# Designing a nanobody against a Chloroflexota response regulatory domain

The target is a response regulatory domain-containing protein from Chloroflexota.

Target sequence: MTQNSENPLALIIEDDPDAATIFSQALQAAEFEVETATTGTQALERLKYTAPAVVILDMHLPYVAGADILDYINTEPRLMKTQVIIITGDHELANDPALQQQGRVIQILVKPVIYSRLHDLAQLLKLSIKGGTP

Starting nanobody, numbered sequentially along the chain: QVQLVESGGGSAQPGGSLRLSCAVSGSGFSIVLAGWFRQAPGKQRELVARIFVLSGSANYADSVKGRFTISRDNGWNTVYLQSNSLKPEDSAVYYCNVYIDDLITLPYIEYWGQGTQVTVSS

This is the structural model for those sequences.
Amino acid sequence: MTQNSENPLALIIEDDPDAATIFSQALQAAEFEVETATTGTQALERLKYTAPAVVILDMHLPYVAGADILDYINTEPRLMKTQVIIITGDHELANDPALQQQGRVIQILVKPVIYSRLHDLAQLLKLSIKGGTP
Amino acid sequence: QVQLVESGGGSAQPGGSLRLSCAVSGSGFSIVLAGWFRQAPGKQRELVARIFVLSGSANYADSVKGRFTISRDNGWNTVYLQSNSLKPEDSAVYYCNVYIDDLITLPYIEYWGQGTQVTVSS
């Protein structure tokens, strides 16, 4: 038996450590490798060197707006396969058509985000990744 | 109540085209992930194409890449499969499959259409 399974990478961008733990556990349970960034600056540095399958993006971050991170993902050719799950406490932002029309955003979740909601979405993402089976 | 209505199946000549549609009706739901599967007689149901409805991100079975395109309408309640350069091997019953977020039920709810026949003559 030789297992050469490379779990897809999830980058969690969240400054609240309790939320980051819940998100990490949900993604790990869906068999993602997880990295966490607590600031937008840290996230941008990691995105220069990694190509996550999914980014979990809290739109409220210190120093670098979540919109700047989303713009970087949308314009960087190396990240063309990176998908984004947005997490926000702002109900008006969650319903903003401009955000919903972003080409990489697969879902927008309104806080509080419970473990099972994110875990189930991660499982759906795994179904869509090439090489996964139904 | 969520209902799926498939249409657009039928007969085609080799090299021809068909456009399959899956209209999802109901209220209080949004579609997260939609796809098309197919099943030929005596074979297992297989994935053809899948799309995240919000982003438009799609992926395809190797057997249909470059020939089939999955898409959705601006209202995000109809999913399409544009099937070009059809081959006899594409003959099958095609099924629409969706995952619905009703904002209440966990996990996401999976629905299947009743199927539409595609027949490509040899």

Nothing here comes from experiment: the structures and the effects on binding are all computational predictions.

## CDR3, CDR1 and the target's helix

Round 1 makes two mutations in the nanobody's CDR3 loop, D101E and Y108D, and predicted binding is far weaker. In the starting design, D101 forms a salt bridge with the target's R117, while Y108 lies against D120, L121 and L124 on a target helix. The variant has no reliable modelled position. A plausible cause is that aspartate removes the ring covering those leucines and brings a negative charge near D120, though the longer acid at 101 may also contribute.

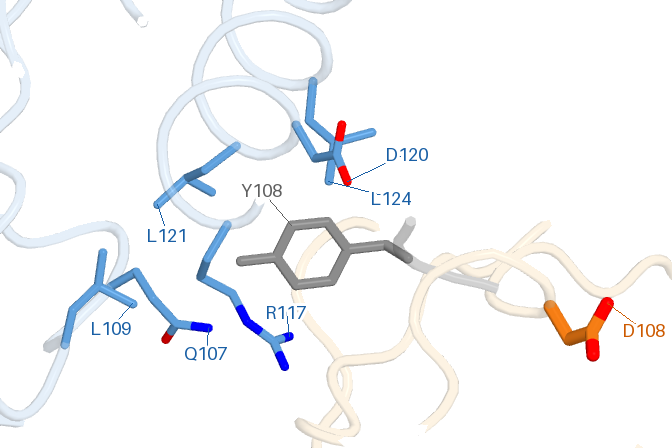
Y108D, with the variant laid onto the earlier design's pose, showing the old side chain in gray, the new one in orange and target residues including D120, L121 and L124 in blue. The close-ups each come from a single predicted structure, whose polar contacts are dashed; some don't hold up in repeat predictions, and the text doesn't count them.

Round 2 pairs L33V in CDR1 with Y99P in CDR3, a combination predicted to be severely damaging. Both original residues touch the target's L124, and Y99 also reaches L127. With them replaced, no convincing complex emerges. Valine has less reach than leucine, and proline both removes the ring and constrains the backbone, so either could leave this greasy patch poorly covered.

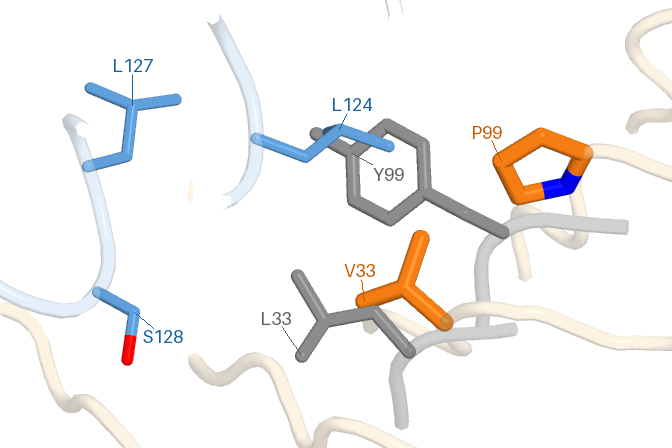
Y99P and L33V beside the target's L124, L127 and S128.

## CDR2 and the surface around the target's I106

In round 3, F52L and S55D in CDR2 come with D101F, and predicted affinity is much lower. In the starting design, F52 rests on the target's I106, L125 and S128, and S55 makes a backbone-to-backbone hydrogen bond with the target's V105. The variant cannot be placed reliably, so its contacts are unknown. Phenylalanine cannot reproduce the salt bridge from position 101, but the three effects are not separable.

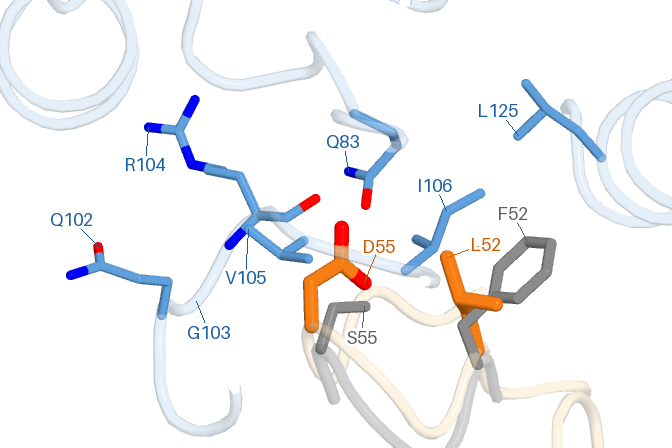
F52L and S55D, overlaid on the earlier pose, near the target's R104, V105, I106 and L125.

Round 4 tries S55L with L103M in CDR3. Predicted binding is far weaker. The nanobody's L103 only grazes the target's R117, whereas S55 sits against the target's R104 and I106 as it bonds to V105. Although there is no trustworthy pose to inspect, this makes position 55 the likelier culprit: a branched, nonpolar side chain may fit badly so near the target's backbone.

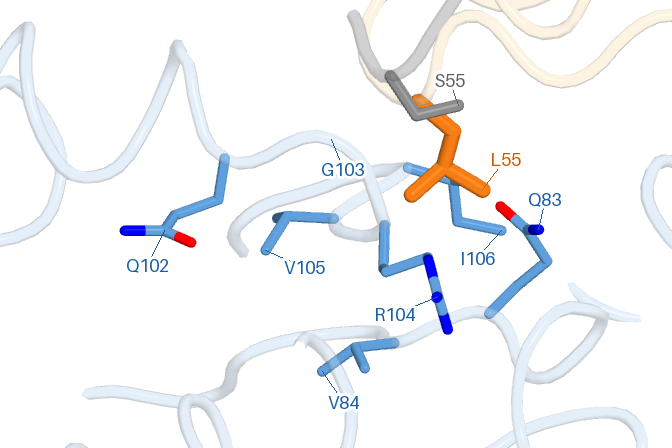
S55L, overlaid on the earlier pose, with the target's Q83, R104, V105 and I106.

Round 5 combines V32M in CDR1 with F52A and is predicted to be highly damaging. V32 normally touches the target's L124, and F52 spans the surface between the target's I106 and L125. The variant finds no dependable binding position. Alanine would leave most of the ring's space empty, which may explain the result, but methionine's part is unknown.

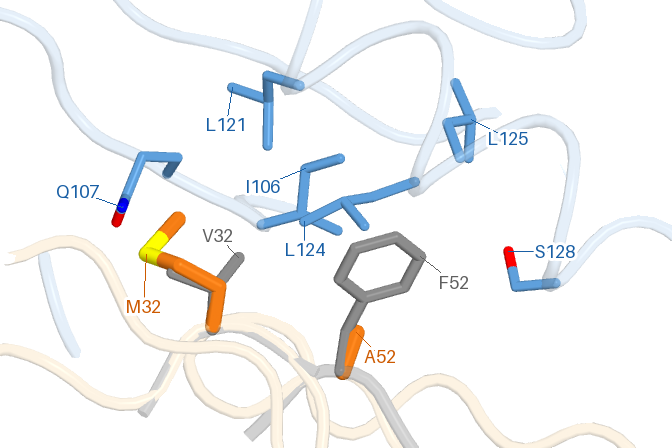
F52A and V32M, overlaid on the earlier pose, among the target's I106, L121, L124 and L125.

Round 6 brings F52L and L54K in CDR2 together with Y108F. Predicted binding is stronger, and this variant replaces the starting nanobody as the best design so far. L52 keeps contact with the target's I106 and S128 and exchanges L125 for Q83. Where L54 lay against the target's Q100, V105, I106 and Q107, K54 hydrogen-bonds to Q100 and still leans on I106. Lysine's carbon stem and polar tip plausibly suit that mixed surface.

F108 covers the same helix residues as the tyrosine did. Elsewhere, the nanobody's L33 gains the target's L127 and S128, and S55 trades its bond to V105 for one to Q83. No single mutation can take the credit.

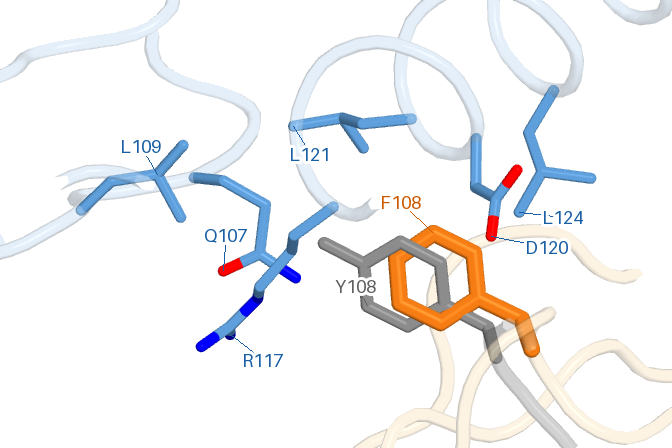
Y108F next to the target's R117, D120, L121 and L124.

Round 7 applies L52I, K54G and D101M to this new design, and predicted affinity is far lower. No credible pose remains. Glycine removes the side chain that reached the target's Q100 and I106, and methionine has no charge to pair with R117. Isoleucine branches closer to the backbone than leucine, so it may also sit differently against the target's Q83, I106 and S128.

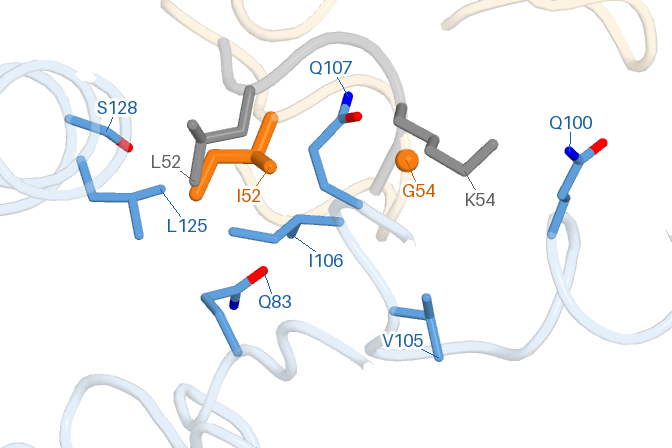
L52I and K54G with the target's Q83, Q100, I106 and S128.

## CDR1 and its neighbouring loops

Round 8 introduces L33F and reverses an earlier change with K54L. The pair is predicted to be very damaging. L33 had been nestled against the target's L124, L127 and S128, and K54 bonded to Q100, but the variant cannot be positioned with confidence. Leucine at 54 was compatible with the starting complex, so crowding by the new ring at 33 is a reasonable suspicion, perhaps compounded by losing lysine's hydrogen bond.

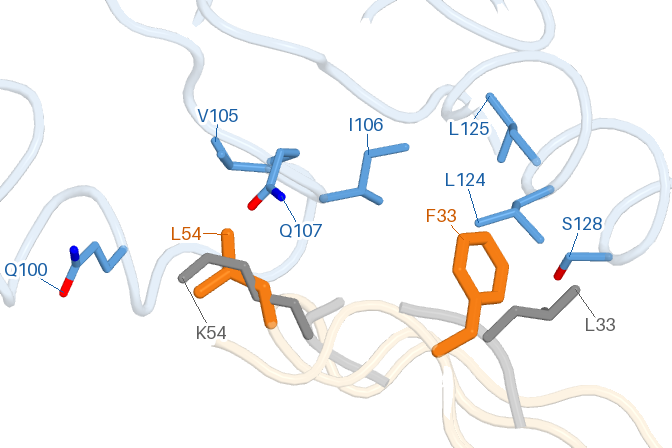
K54L and L33F near the target's Q100, I106, L124 and S128.

Round 9 places phenylalanines in CDR1 and CDR2 through V32F and S57F. Predicted affinity is higher, and both are carried forward. Valine reached only the target's L124, while F32 also meets I106, Q107 and L121, linking the helix to the nearby strand. S57 had only a marginal contact with the target's Q83, and F57 now lies against K81.

The rings probably bury more nonpolar surface, though their shares are unknown. The nanobody's F108 also gains the target's R117. The improvement comes despite losses in CDR2, where L52 leaves the target's I106, S55 leaves R104, and K54 gives up its bond to the Q100 side chain.

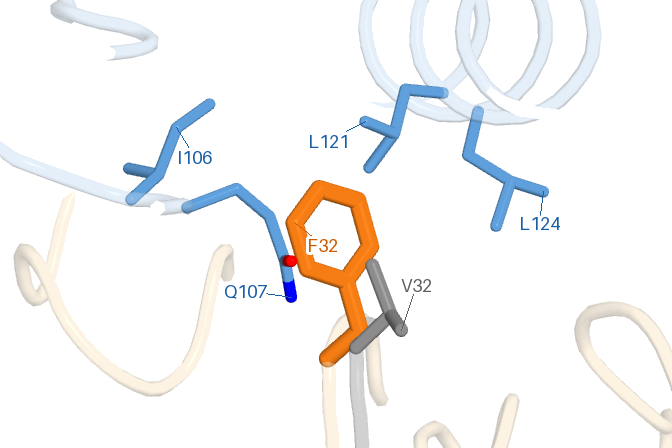
V32F alongside the target's I106, Q107, L121 and L124.

Round 10 tests A34S in CDR1 and D102N in CDR3. They are predicted to be tolerated, with essentially no change, and are not kept. Neither position makes lasting contact with the target before or after, which probably explains why added polarity at one and lost charge at the other matter little. The nanobody's F57 picks up the target's Q83 without evident benefit.

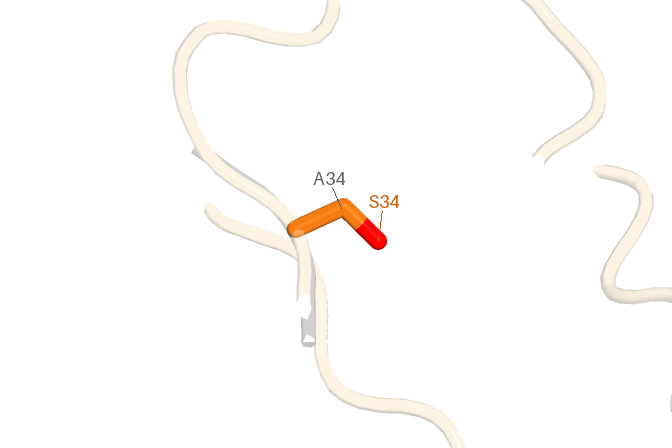
A34S, with no target residue near enough to be drawn.

## CDR2 and the salt bridge from CDR3

With L52G and D101S in round 11, predicted binding is much weaker. In the best design so far, L52 sits among the target's Q83, L125 and S128, and D101 both pairs with R117 and hydrogen-bonds to Q107. The variant yields no reliable complex. Glycine would leave a gap and loosen the loop, while serine is short and uncharged, so both loops may lose support.

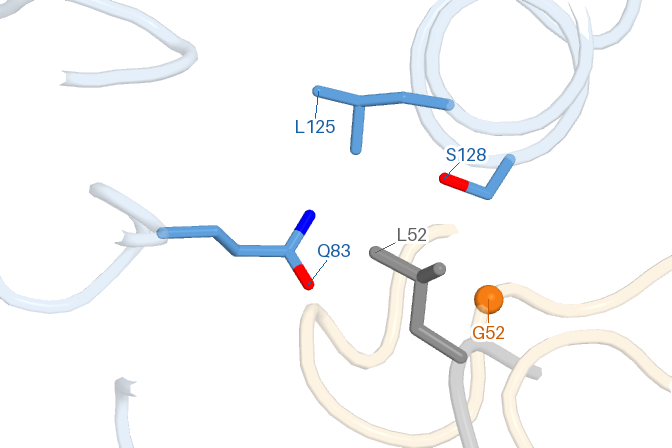
L52G facing the target's Q83, L125 and S128.

Round 12 changes the same positions with L52F and D101E. Predicted affinity is far lower. F52 touches the target's I106 in place of Q83 and keeps L125 and S128. E101 preserves the salt bridge to R117 but drops the bond to Q107. The nanobody's L33 also loses the target's S128, and K54 loses a bond to the Q100 backbone, while F57 and F108 gain Q83 and D120 respectively. The bulkier pair may shift the fit, although these modest changes do not fully explain so large a drop.

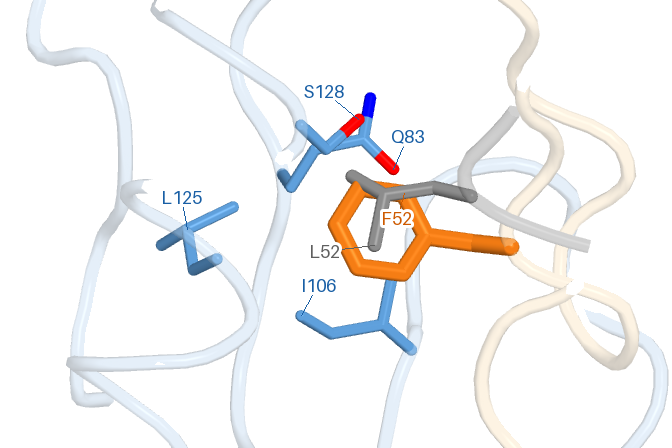
L52F amid the target's Q83, I106, L125 and S128.

Round 13 stays within CDR2, with R50H and F57P, and is predicted to be strongly damaging. R50 both touches the target's L127 and hydrogen-bonds to its backbone, whereas the shorter histidine only touches it. P57 meets the target's Q83 instead of K81, and may strain the loop. Either change could be responsible, and a new bond from the nanobody's K54 to the backbone of the target's Q102 does not compensate.

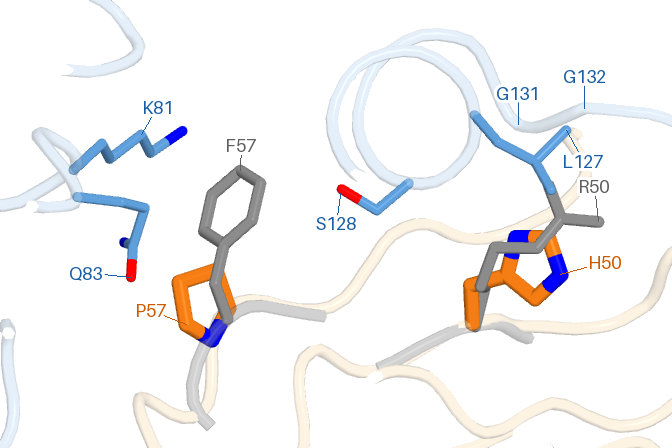
R50H and F57P with the target's K81, Q83, L127 and S128.

## The helix face and its rim

Round 14 makes I31V in CDR1, plus I100V and L106Y in CDR3. Predicted binding is about the same, so the best design so far stands. Positions 31 and 100 have no persistent target contact in either form. Y106 reaches the target's S116 and R117, which leucine did not steadily touch, and F57 adds Q83. Extra contact in these places does not appear to guarantee a gain.

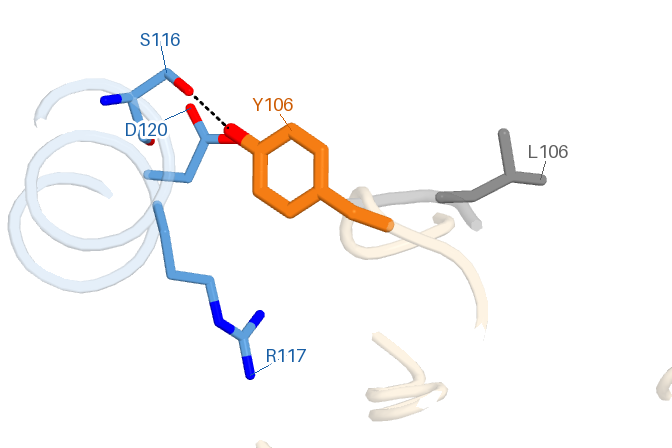
L106Y beside the target's S116, R117 and D120.

In round 15, L52M and Y99L give much lower predicted affinity. L52 had fitted against the target's Q83, L125 and S128, and Y99 against L124 and L127, but the new sequence has no well-defined pose. Both replacements are hydrophobic, which suggests that shape matters too: methionine is more flexible than leucine, and leucine lacks tyrosine's broad, flat face.

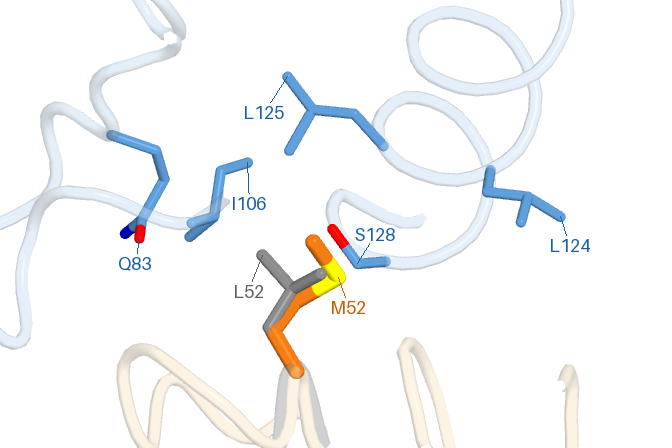
L52M, overlaid on the earlier pose, near the target's Q83, I106, L125 and S128.

Round 16 exchanges three phenylalanines through F32L, F57T and F108W. Predicted binding is weaker. L32 holds the target's L121 and L124 but no longer reaches I106 or Q107, and T57 swaps the K81 contact for a hydrogen bond to Q83. W108 spreads further than phenylalanine, adding the target's Q107 and D120. Meanwhile, the nanobody's K54 gains the target's G103, and R50 loses its bond to the L127 backbone. The losses apparently outweigh the wider coverage at 108.

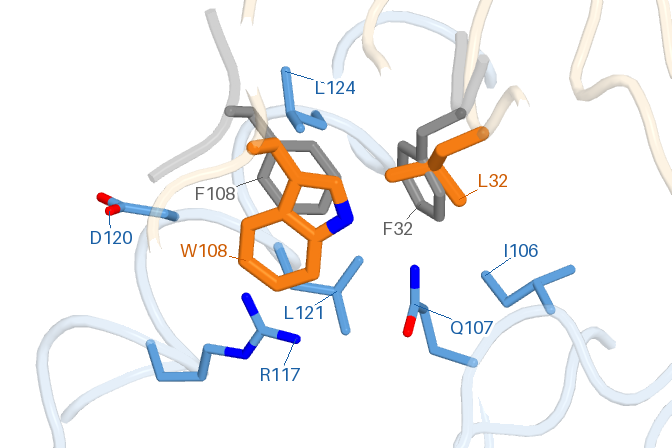
F108W and F32L with the target's I106, Q107, D120, L121 and L124.

## The tip of CDR2 and the flank of CDR3

Round 17 combines S55Q with F108Y, which together are predicted to be severely damaging. S55 had bonded to the target's Q83, while the longer glutamine bonds to the V105 backbone and presses on I106. Y108 keeps the helix contacts and adds a hydrogen bond to the target's Q107. The nanobody's F32, however, loses both I106 and Q107. The new side chains may be displacing it, a cost that tyrosine would not have carried in the starting design, where position 32 was valine.

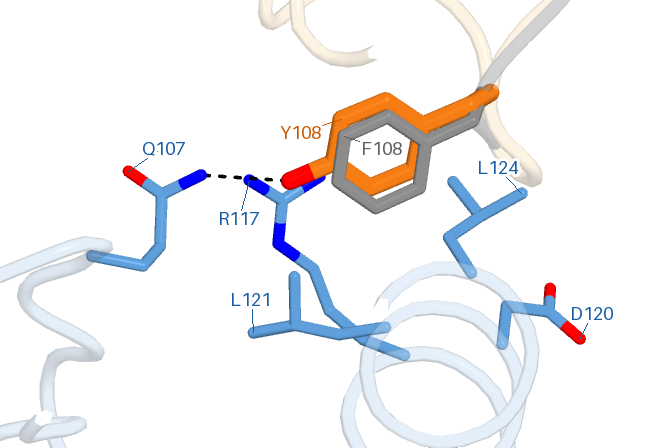
F108Y among the target's Q107, R117, L121 and L124.

Round 18 combines S55N with P107K in CDR3. The pair is predicted to be advantageous, and both mutations are kept. N55 retains the hydrogen bond to the target's Q83 and also settles against G103, bonding to its backbone. Its short amide seems well sized for this polar spot.

P107 only brushed the target's D120, and K107 does little more with R117, but its neighbours change. The nanobody's L106 now touches R117 and hydrogen-bonds to it through its own backbone, F108 exchanges R117 for D120, and F32 lets go of Q107. Removing proline may allow CDR3 to settle differently, so either mutation could account for the gain.

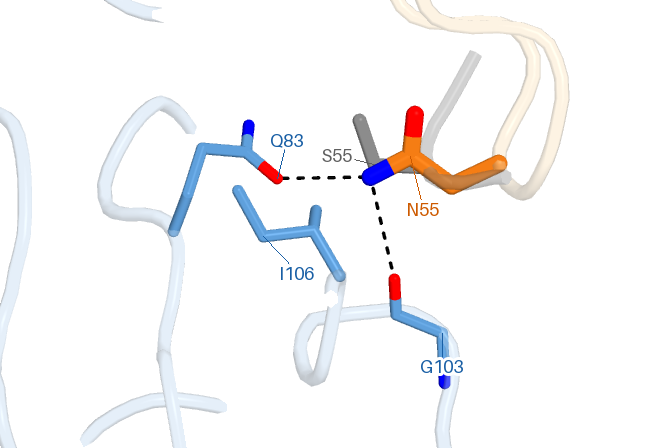
S55N next to the target's Q83, G103 and I106.

## What this target wants from a binder

The round 18 design is the best overall. It carries V32F, F52L, L54K, S55N, S57F, P107K and Y108F, with a confidently modelled interface and far stronger predicted binding than the starting nanobody.

Final sequence: QVQLVESGGGSAQPGGSLRLSCAVSGSGFSIFLAGWFRQAPGKQRELVARILVKNGFANYADSVKGRFTISRDNGWNTVYLQSNSLKPEDSAVYYCNVYIDDLITLKFIEYWGQGTQVTVSS

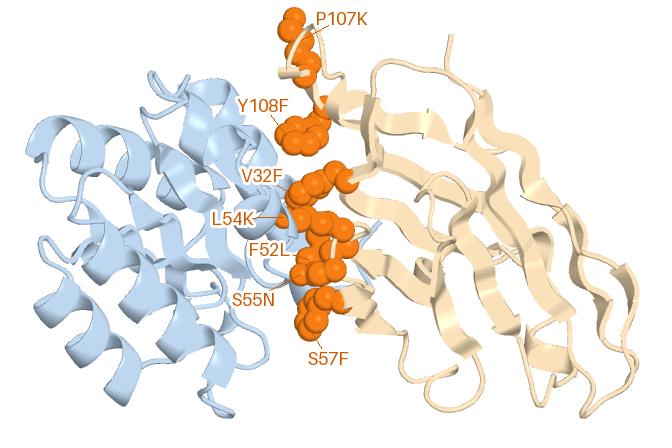
The whole final complex, with the target in pale blue, the nanobody in pale orange and side chains that differ from the start as orange spheres.

The predictions favor a closely fitted hydrophobic cover over the target's L121, L124 and L127. The nanobody supplies it with aromatic rings at 32, 99 and 108 and leucine at 33, with F32 extending to the target's I106. Alongside, the best combination has leucine at 52 against the target's Q83 and S128, and phenylalanine at 57 against K81.

Around that patch, they favor polar side chains with suitable reach. The nanobody's D101 pairs with the target's R117 and bonds to Q107, and its R50 and N59 hold the backbone of L127 and S128 respectively. Lysine at 54 bonds to the target's backbone at Q100 and V105, while a short, neutral polar residue at 55 meets Q83.

Because mutations always came in groups, the warnings are inferences. Every variant that replaced the nanobody's D101, even with glutamate, had much weaker predicted binding, as did those altering L33, R50 or Y99. The predictions also discourage tiny side chains at 52, an acid at 108, and leucine, aspartate or glutamine at 55. They favor judging each new contact together with whatever the neighbouring residues lose.